# Substitutions in an antibody Fv against a Lysobacter tautomerase family protein

The starting design is an antibody Fv with no reliably predicted position on its target, a tautomerase family protein from Lysobacter. Every structure and effect described here is computed, and no binding was measured.

Target: MAILTIDMRSGRTNEQKRRFAAAILDAVNRATGEPRENVHLIIHENPGINLVENGQHLPEIAKPVHEQ

Starting design: VH: QVQLPESGPRLVKPSETLSLTCSVSGESINNDRVVWTWIRQHPGKGLEWIGNIDDEGEANYSPSLKTRLTISIDTSKNQFYLRLNSATAADTAVYYCAREAFLHSDDPNNDDDQDVWGQGTTVTVSS VL: DIVMTQSPLSLPVTPGEPASISCRSSQSVRVLGNIYRLDWYLQKPGQSPQLLIYLASRRVSGVPDRFSGSGSGTYFTLKISRVEAEDVGVYYCMQVFDDPHTFGQGTKVEIK

Computed backbone of the complex, before any changes:
């Protein structure tokens, strides 16, 4: 069993996150041979302000998503 | 085997609503490994993505169509729908529904990991 | 919108010869590292489109190994090492990185 944790900025759609997760699981399967059911992927979303790089808070992702 | 027949009126008058149904057979539409998609192809032209919807009802729309467009899903009928209001001649196209898998595998016998397209239905918008 | 530009738009080929189709995106479609959300489709005459290549370089199960995809940045290539008669049709690249998903204009491959 493998646990992958990815920290990213908030603002992506559910489809974008599902496609991202699928791409990562594909890469892990091809690199390691781990069955998909043995890989646990956790996505942590953070507002840009919660992330600090080189002493500066990151900007928010422009909201590309649909107004429901 | 999974099939996605499209159905609906073949002729739509301008200003009326273009309505299509994709009927999913051979599997449940309530599938969190895929997204249910509408794509169209204008006469003699290439492919245009219209939008999609997931098993939880979250839809994504092409911005150029968004103000006229609704995509919906009915898991009890195993169907998803396209509704495009205020049709114009520019909406004349072959309309495809499709199942797009998020994850593809090496196993050719695993249907859940493969894309499936309908055969397409021609809709003409004409006076 | 991310614009996908294909070249050439028409590609007459002789069976047994190689073929190459390029696709350029107006913006990055890079997920992480060398992973790109760039797909290739083939629409054979009278048929619905079918997915050939996903993530720029991955063949769908059952797609012959004469098809290969490559690329990085904003420039991507589909190659057919030895064209067969069954390979005729219109090839499209497509990005699924950002909404709206967008296709290239298509490249018509036909036997000369």
């Amino acid at each position: 069993m493998a646990i992958l944790t990815i920290d990213m900025r908030s603002g992506r759609t559910n489809e974008q996150k599902r496609r991202f997760a699928a791409a990562i699981l594909d890469a892990v399967n091809r690199a390691t041979g781990e069955p998909r059911e043995n890989v646990h992927l956790i996505i942590h979303e953070n507002p840009g302000i919660n992330l600090v790089e080189n002493g500066q808070h990151l900007p928010e992702i422009a909201k590309p998503v649909h107004e429901q | 085997q999974v099939q996605l027949p499209e159905s609906g009126p073949r002729l739509v008058k301008p200003s009326e609503t273009l309505s299509l149904t994709c009927s999913v057979s051979g599997e449940s539409i309530n599938n969190d490994r895929v997204v249910w998609t509408w794509i169209r192809q204008h006469p003699g032209k290439g492919l245009e993505w219209i939008g999609n919807i997931d098993d939880e009802g979250e839809a994504n729309y092409s911005p150029s169509l968004k103000t006229r467009l609704t995509i919906s899903i009915d898991t009890s009928k195993n169907q998803f729908y396209l509704r495009l209001n205020s049709a114009t001649a520019a909406d004349t196209a072959v309309y495809y529904c499709a199942r797009e898998a998020f994850l593809h595998s090496d196993d050719p016998n695993n249907d859940d990991d493969q894309d499936v397209w309908g055969q397409g239905t021609t809709v003409t918008v004409s006076s | 919108d991310i614009v996908m530009t294909q070249s050439p738009l028409s590609l007459p080929v002789t069976p047994g010869e190689p073929a190459s189709i390029s696709c350029r995106s107006s913006q990055s479609v890079r997920v992480l590292g060398n992973i790109y959300r760039l797909d290739w489709y083939l629409q054979k005459p009278g048929q619905s489109p079918q997915l050939l290549i996903y993530l720029a370089s991955r063949r769908v199960s059952g797609v012959p190994d004469r098809f290969s995809g490559s690329g990085s940045g904003t420039y991507f290539t589909l190659k057919i090492s030895r064209v067969e008669a069954e390979d005729v049709g219109v090839y499209y690249c497509m990005q699924v990185f950002d909404d709206p998903h967008t296709f290239g204009q298509g490249t018509k491959v036909e036997i000369k």

Numbering is sequential along each chain. Each variant is built on, and compared with, the working design, meaning the best so far.

## Heavy-chain E100→T/A101→L and light-chain D99→Q

Two acids become neutral and an alanine grows, all in the CDR3 loops, with no known contacts beforehand. The result is a predicted loss. The pose stays uncertain, so contacts cannot explain it.

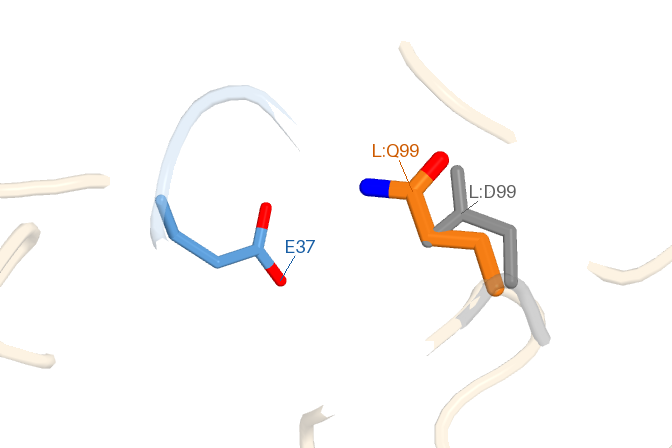
Light-chain D99→Q near target E37, with the old binder laid onto the new pose (old side chain gray, new orange, target blue). Each close-up shows one of several predicted models, with close polar atoms joined by dashes; the text counts only contacts that most of the models share.

## Light-chain V96→E

An acid replaces a CDR-L3 valine whose partners are unknown. This too gives a predicted loss, without a dependable pose to interpret, and the starting design stays.

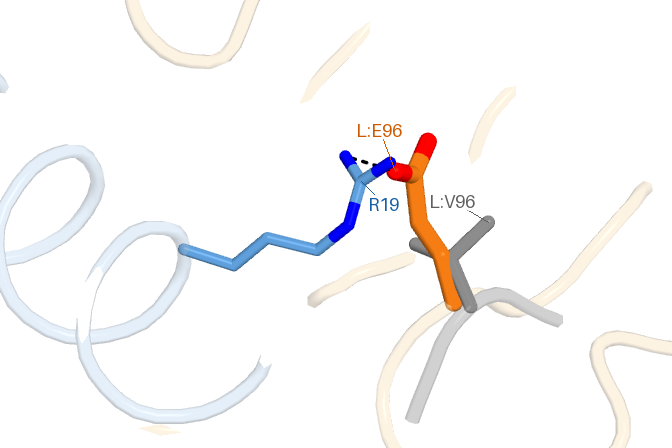
Light-chain V96→E beside target R19.

## Heavy-chain D54→T/A101→L and light-chain R37→L

Two charges go and the alanine again becomes leucine; none has established contacts. A large predicted gain makes this the working design.

The Fv now settles against a mostly helical site. Light-chain L37 lies against target R19 and F20, heavy-chain T54 grazes target E15 and R18, and heavy-chain L101 makes no consistent contact. Removing an arginine near target R19 plausibly relieves repulsion, though no substitution is tested alone.

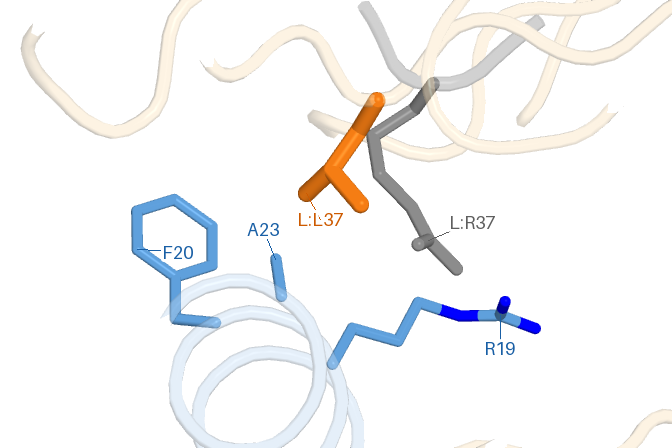
Light-chain R37→L with target R19, F20 and A23.

## Heavy-chain E58→Y/D106→A

Tyrosine replaces E58, which hydrogen-bonds to the backbone of target N14 and E15, and alanine replaces D106, which pairs with target R36. A predicted loss follows. Y58 has no stable partner, and A106 only brushes target N29 and R36. Either missing acid could be responsible.

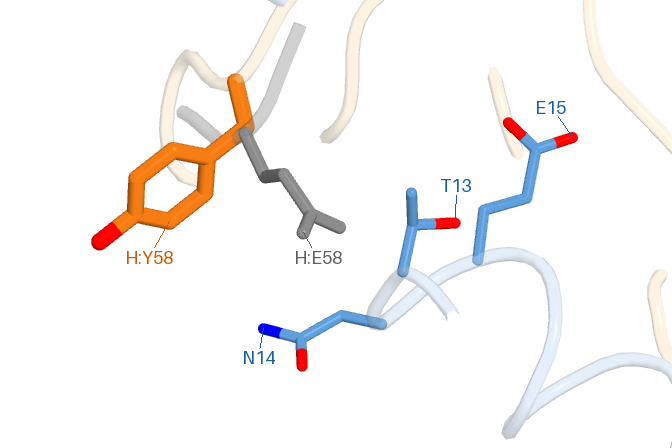
Heavy-chain E58→Y with target T13, N14 and E15.

## Heavy-chain F102→K/L103→I

Lysine replaces the CDR-H3 ring resting on target E15, R18 and R19, while isoleucine replaces the leucine against target A22 and R36. The predicted loss is large, and the pose becomes uncertain. A positive charge beside two arginines is a likely cause, although isoleucine may contribute.

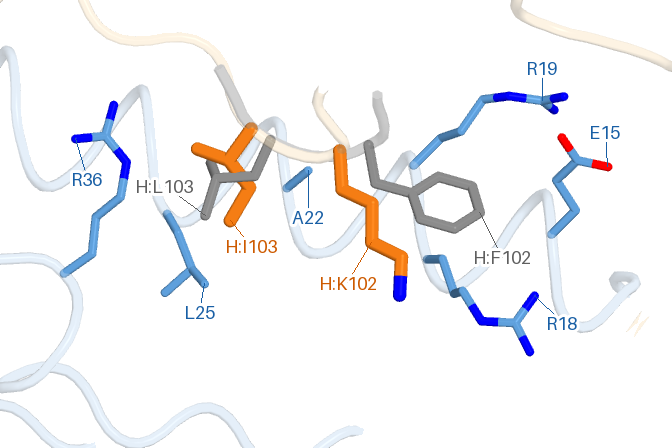
Heavy-chain F102→K/L103→I with target E15, R18, R19, A22, L25 and R36.

## Heavy-chain D55→N/E100→R/L103→I

This variant neutralizes D55 and reverses the charge of E100, salt-bridge partners of target R18 and R19 respectively, and reshapes L103 beside target A22 and R36. It shows a predicted loss. N55 disengages, I103 keeps only A22, and R100 sits near R19. The arginine-rich target surface probably suits the acids better.

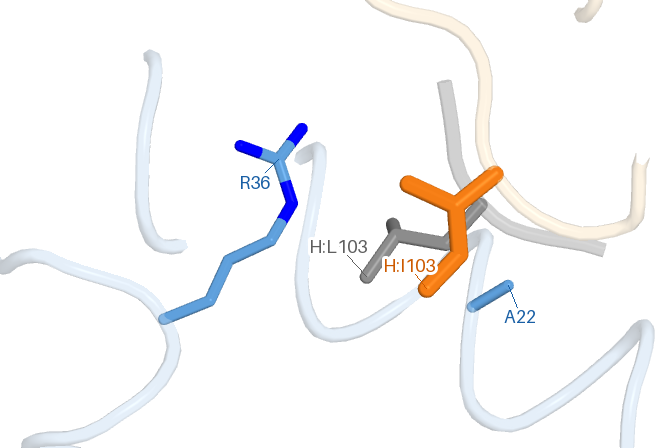
Heavy-chain L103→I with target A22 and R36.

## Heavy-chain F102→D and light-chain S57→A

Aspartate replaces the ring on target E15, R18 and R19, and alanine replaces a serine skimming target R30. The pair brings a large predicted loss. Light-chain A57 makes no lasting contact. Heavy-chain D102 forms a salt bridge with target R18, but heavy-chain E56 and E100 lose theirs. A matching charge apparently cannot replace the ring's broad packing.

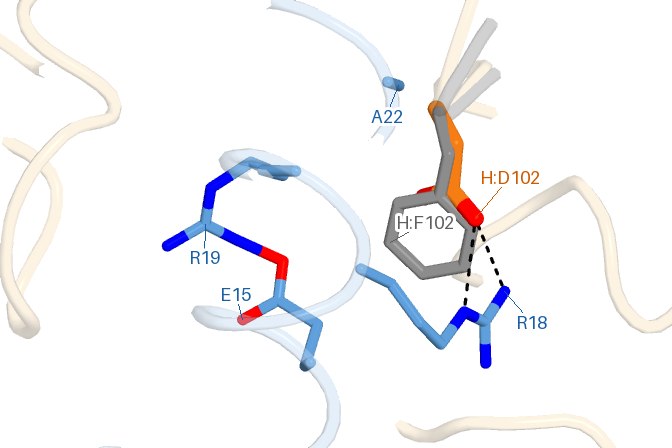
Heavy-chain F102→D with target E15, R18, R19 and A22.

## Light-chain V96→S

The valine against target R19 becomes a small polar residue. Predicted binding is essentially unchanged, and valine stays. Serine still touches R19, suggesting that this contact needs little hydrophobic bulk.

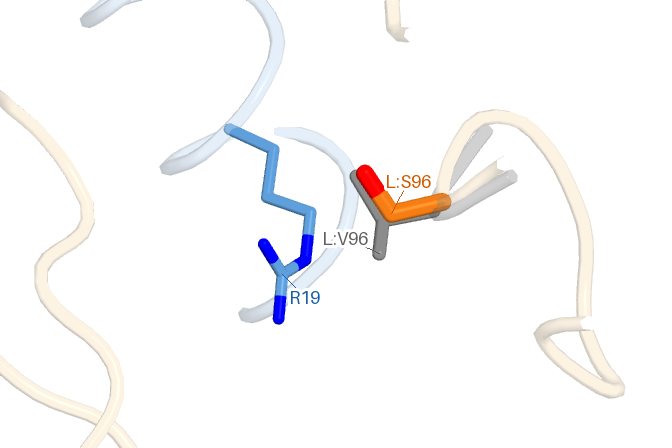
Light-chain V96→S beside target R19.

## Heavy-chain E56→D

The acid paired with target R18 is shortened by one carbon. The prediction is about the same, so glutamate remains. Aspartate keeps the salt bridge; charge seems to matter more here than reach.

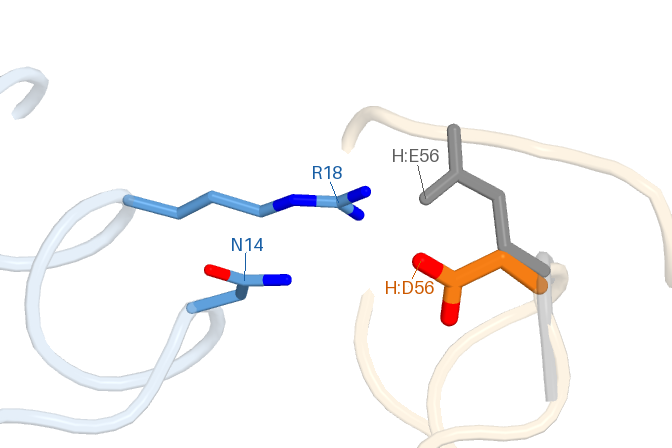
Heavy-chain E56→D with target N14 and R18.

## Heavy-chain N52→W

Tryptophan replaces an asparagine that just reaches target E15. The outcome is a predicted loss. The ring lies against E15, but heavy-chain D55 and E56 lose target R18, and heavy-chain E58 loses its bond to the E15 backbone. The bulk probably displaces CDR-H2.

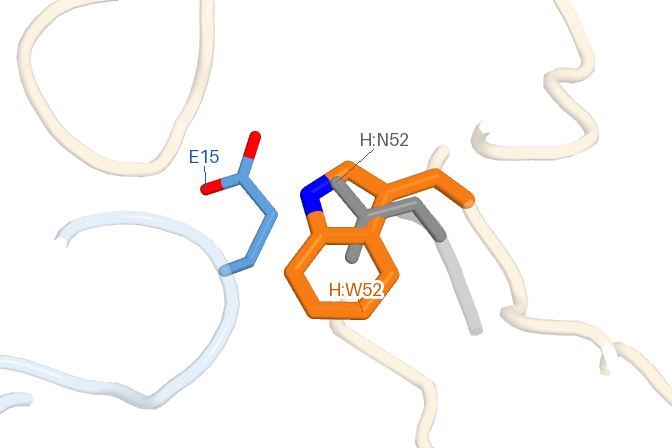
Heavy-chain N52→W beside target E15.

## Heavy-chain E58→Q and light-chain S57→G/D98→S

Glutamine replaces the acid on the target N14 and E15 backbone, glycine the serine near target R30, and serine the aspartate bonded to target Q16. Together they produce a predicted loss. Q58 and S98 retain only glancing contacts, and G57 has no steady one. The missing hydrogen bonds may explain it, despite new ones elsewhere.

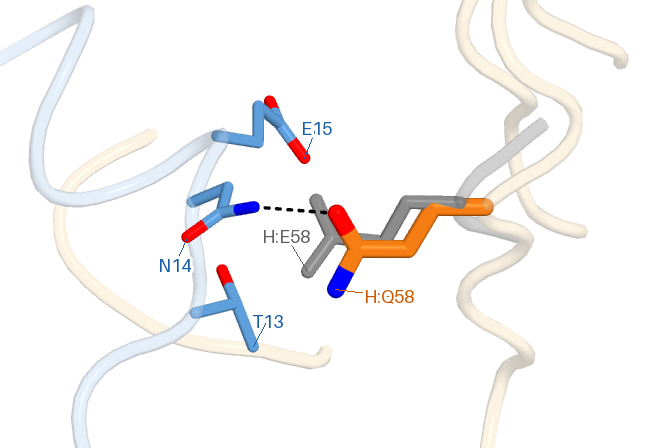
Heavy-chain E58→Q with target T13, N14 and E15.

## Heavy-chain E58→S/F102→D

The same backbone-binding acid becomes serine, and the ring over target E15, R18 and R19 becomes aspartate. A large predicted loss results. No reliable pose remains, perhaps because two anchors go at once.

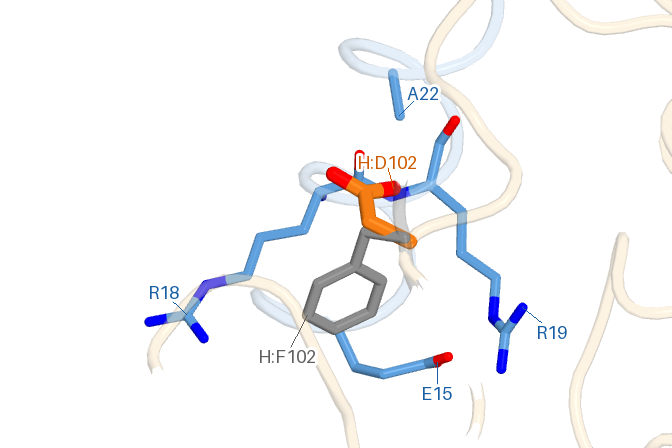
Heavy-chain F102→D, with the variant laid onto the earlier pose, near target E15, R18, R19 and A22.

## Heavy-chain F102→W and light-chain I35→Y/D99→Y

Large aromatics replace the phenylalanine on target E15, R18 and R19, an isoleucine against target A23 and A27, and an aspartate near the like-charged E15. The combination is a predicted loss.

W102 keeps the old ring's partners, while Y35 hydrogen-bonds to target D26 and the A27 backbone, and Y99 to target E15. However, the pose shifts and heavy-chain D55 and E56 lose target R18. The added bulk may cost more than its new contacts return.

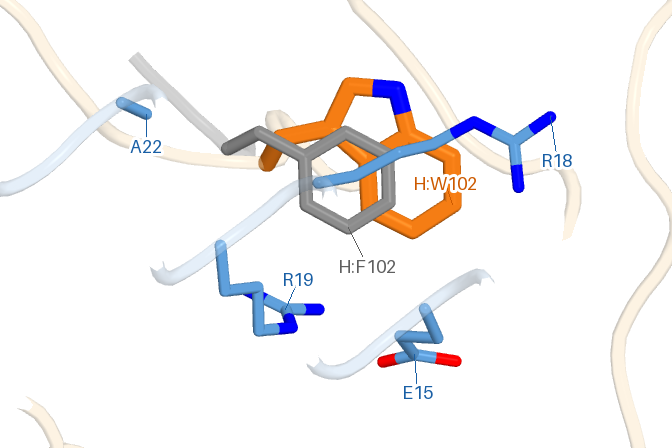
Heavy-chain F102→W with target E15, R18, R19 and A22.

## Heavy-chain L103→E

Glutamate replaces the leucine against target A22 and R36. This yields a predicted gain and is carried forward. E103 still lies along R36 and adds a salt bridge to it, which appears to outweigh the lost pairing of heavy-chain D55 with target R18.

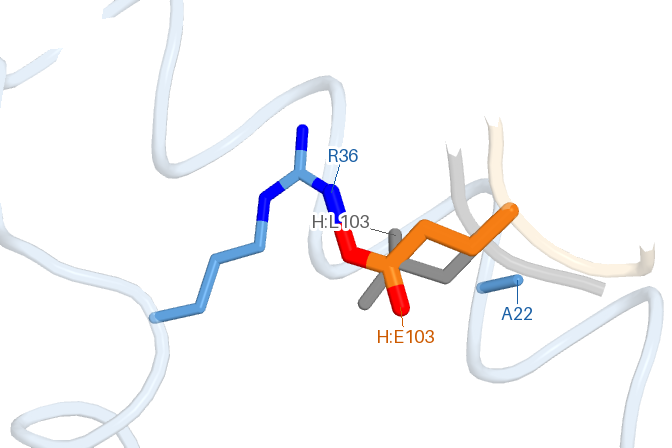
Heavy-chain L103→E with target A22 and R36.

## Heavy-chain E58→L

Leucine replaces the glutamate bonded to the backbone of target N14 and E15. The effect is a predicted loss. Leucine touches N14, but its side chain cannot hydrogen-bond. An acid likely suits the exposed backbone amides at the start of this helix, consistent with every E58 replacement tried.

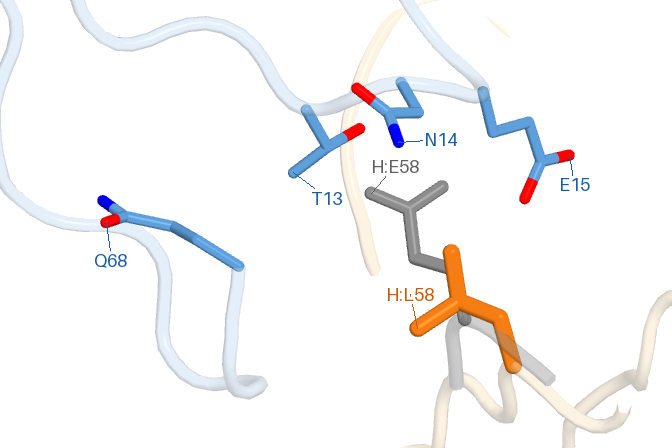
Heavy-chain E58→L with target T13, N14, E15 and Q68.

## Heavy-chain D113→E and light-chain D99→Q

An acid with no regular target contact is lengthened, and the one beside target E15 becomes an amide. With a predicted gain, both join the working design.

Heavy-chain E113 stays unengaged. Light-chain Q99 hydrogen-bonds to target T13 and E15 and rests against Q16. Heavy-chain N52 also bonds to target E15, and heavy-chain D55 regains target R18. Trading repulsion for hydrogen bonds is the likely reason, though Q99 is never tested alone and earlier belonged to a losing combination without a settled pose.

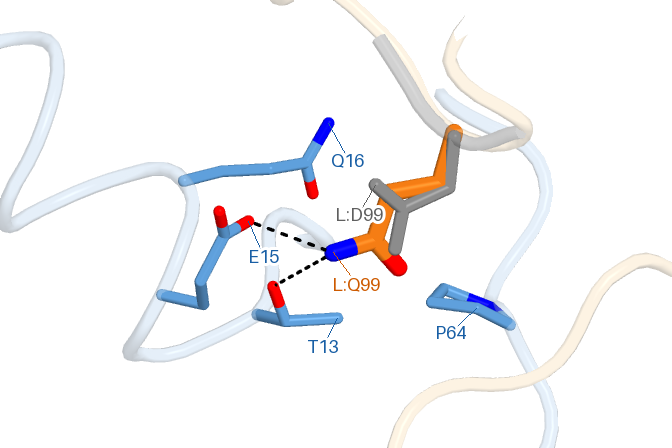
Light-chain D99→Q with target T13, E15, Q16 and P64.

## Light-chain L55→G

Glycine removes the side chain lying against target A23 and D26. The prediction hardly moves, and leucine is kept. That packing disappears, so the contacts do not explain the tolerance.

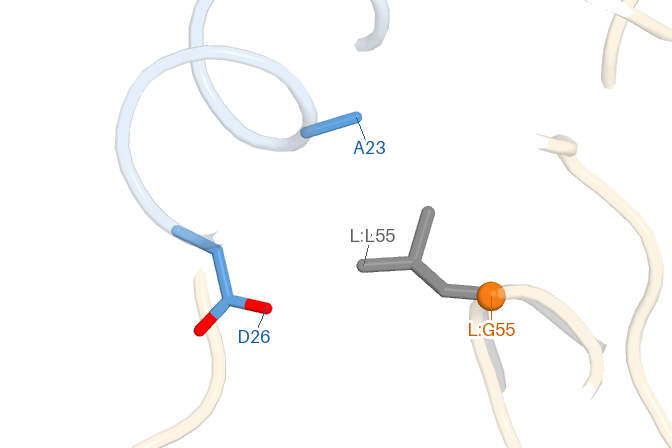
Light-chain L55→G with target A23 and D26.

## The resulting design

The best design carries heavy-chain D54→T/A101→L/L103→E/D113→E and light-chain R37→L/D99→Q. It shows a large predicted gain over the start, with moderate confidence in the modelled interface.

Final design: VH: QVQLPESGPRLVKPSETLSLTCSVSGESINNDRVVWTWIRQHPGKGLEWIGNITDEGEANYSPSLKTRLTISIDTSKNQFYLRLNSATAADTAVYYCARELFEHSDDPNNDDEQDVWGQGTTVTVSS VL: DIVMTQSPLSLPVTPGEPASISCRSSQSVRVLGNIYLLDWYLQKPGQSPQLLIYLASRRVSGVPDRFSGSGSGTYFTLKISRVEAEDVGVYYCMQVFDQPHTFGQGTKVEIK

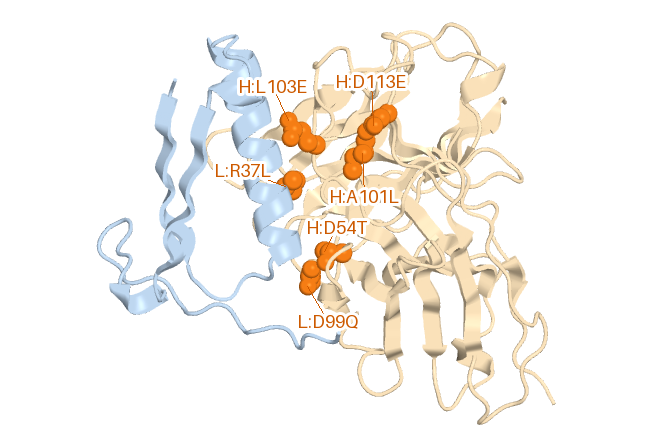
The final complex, with the target pale blue, the binder pale orange and side chains that differ from the start as orange spheres.

## What this target wants from a binder

The predictions favor phenylalanine at heavy-chain 102, spread across target E15, R18 and R19, with acids around it. In the final model, heavy-chain D55, E100, E103 and D106 meet target R18, R19, R36 and R30 respectively, while heavy-chain E58 holds the backbone at the helix start. Single substitutions best support the glutamates at 58 and 103.

On the light chain, the predictions favor nonpolar L37 and I35 along target F20, A23, I24 and A27, and a neutral hydrogen-bonding Q99 beside target E15, though this evidence comes from combined substitutions.

They disfavor charged replacements for heavy-chain F102, positive charge near target R18 and R19, neutral replacements for heavy-chain E58, and bulky rings that disturb neighboring polar contacts, as at heavy-chain 52.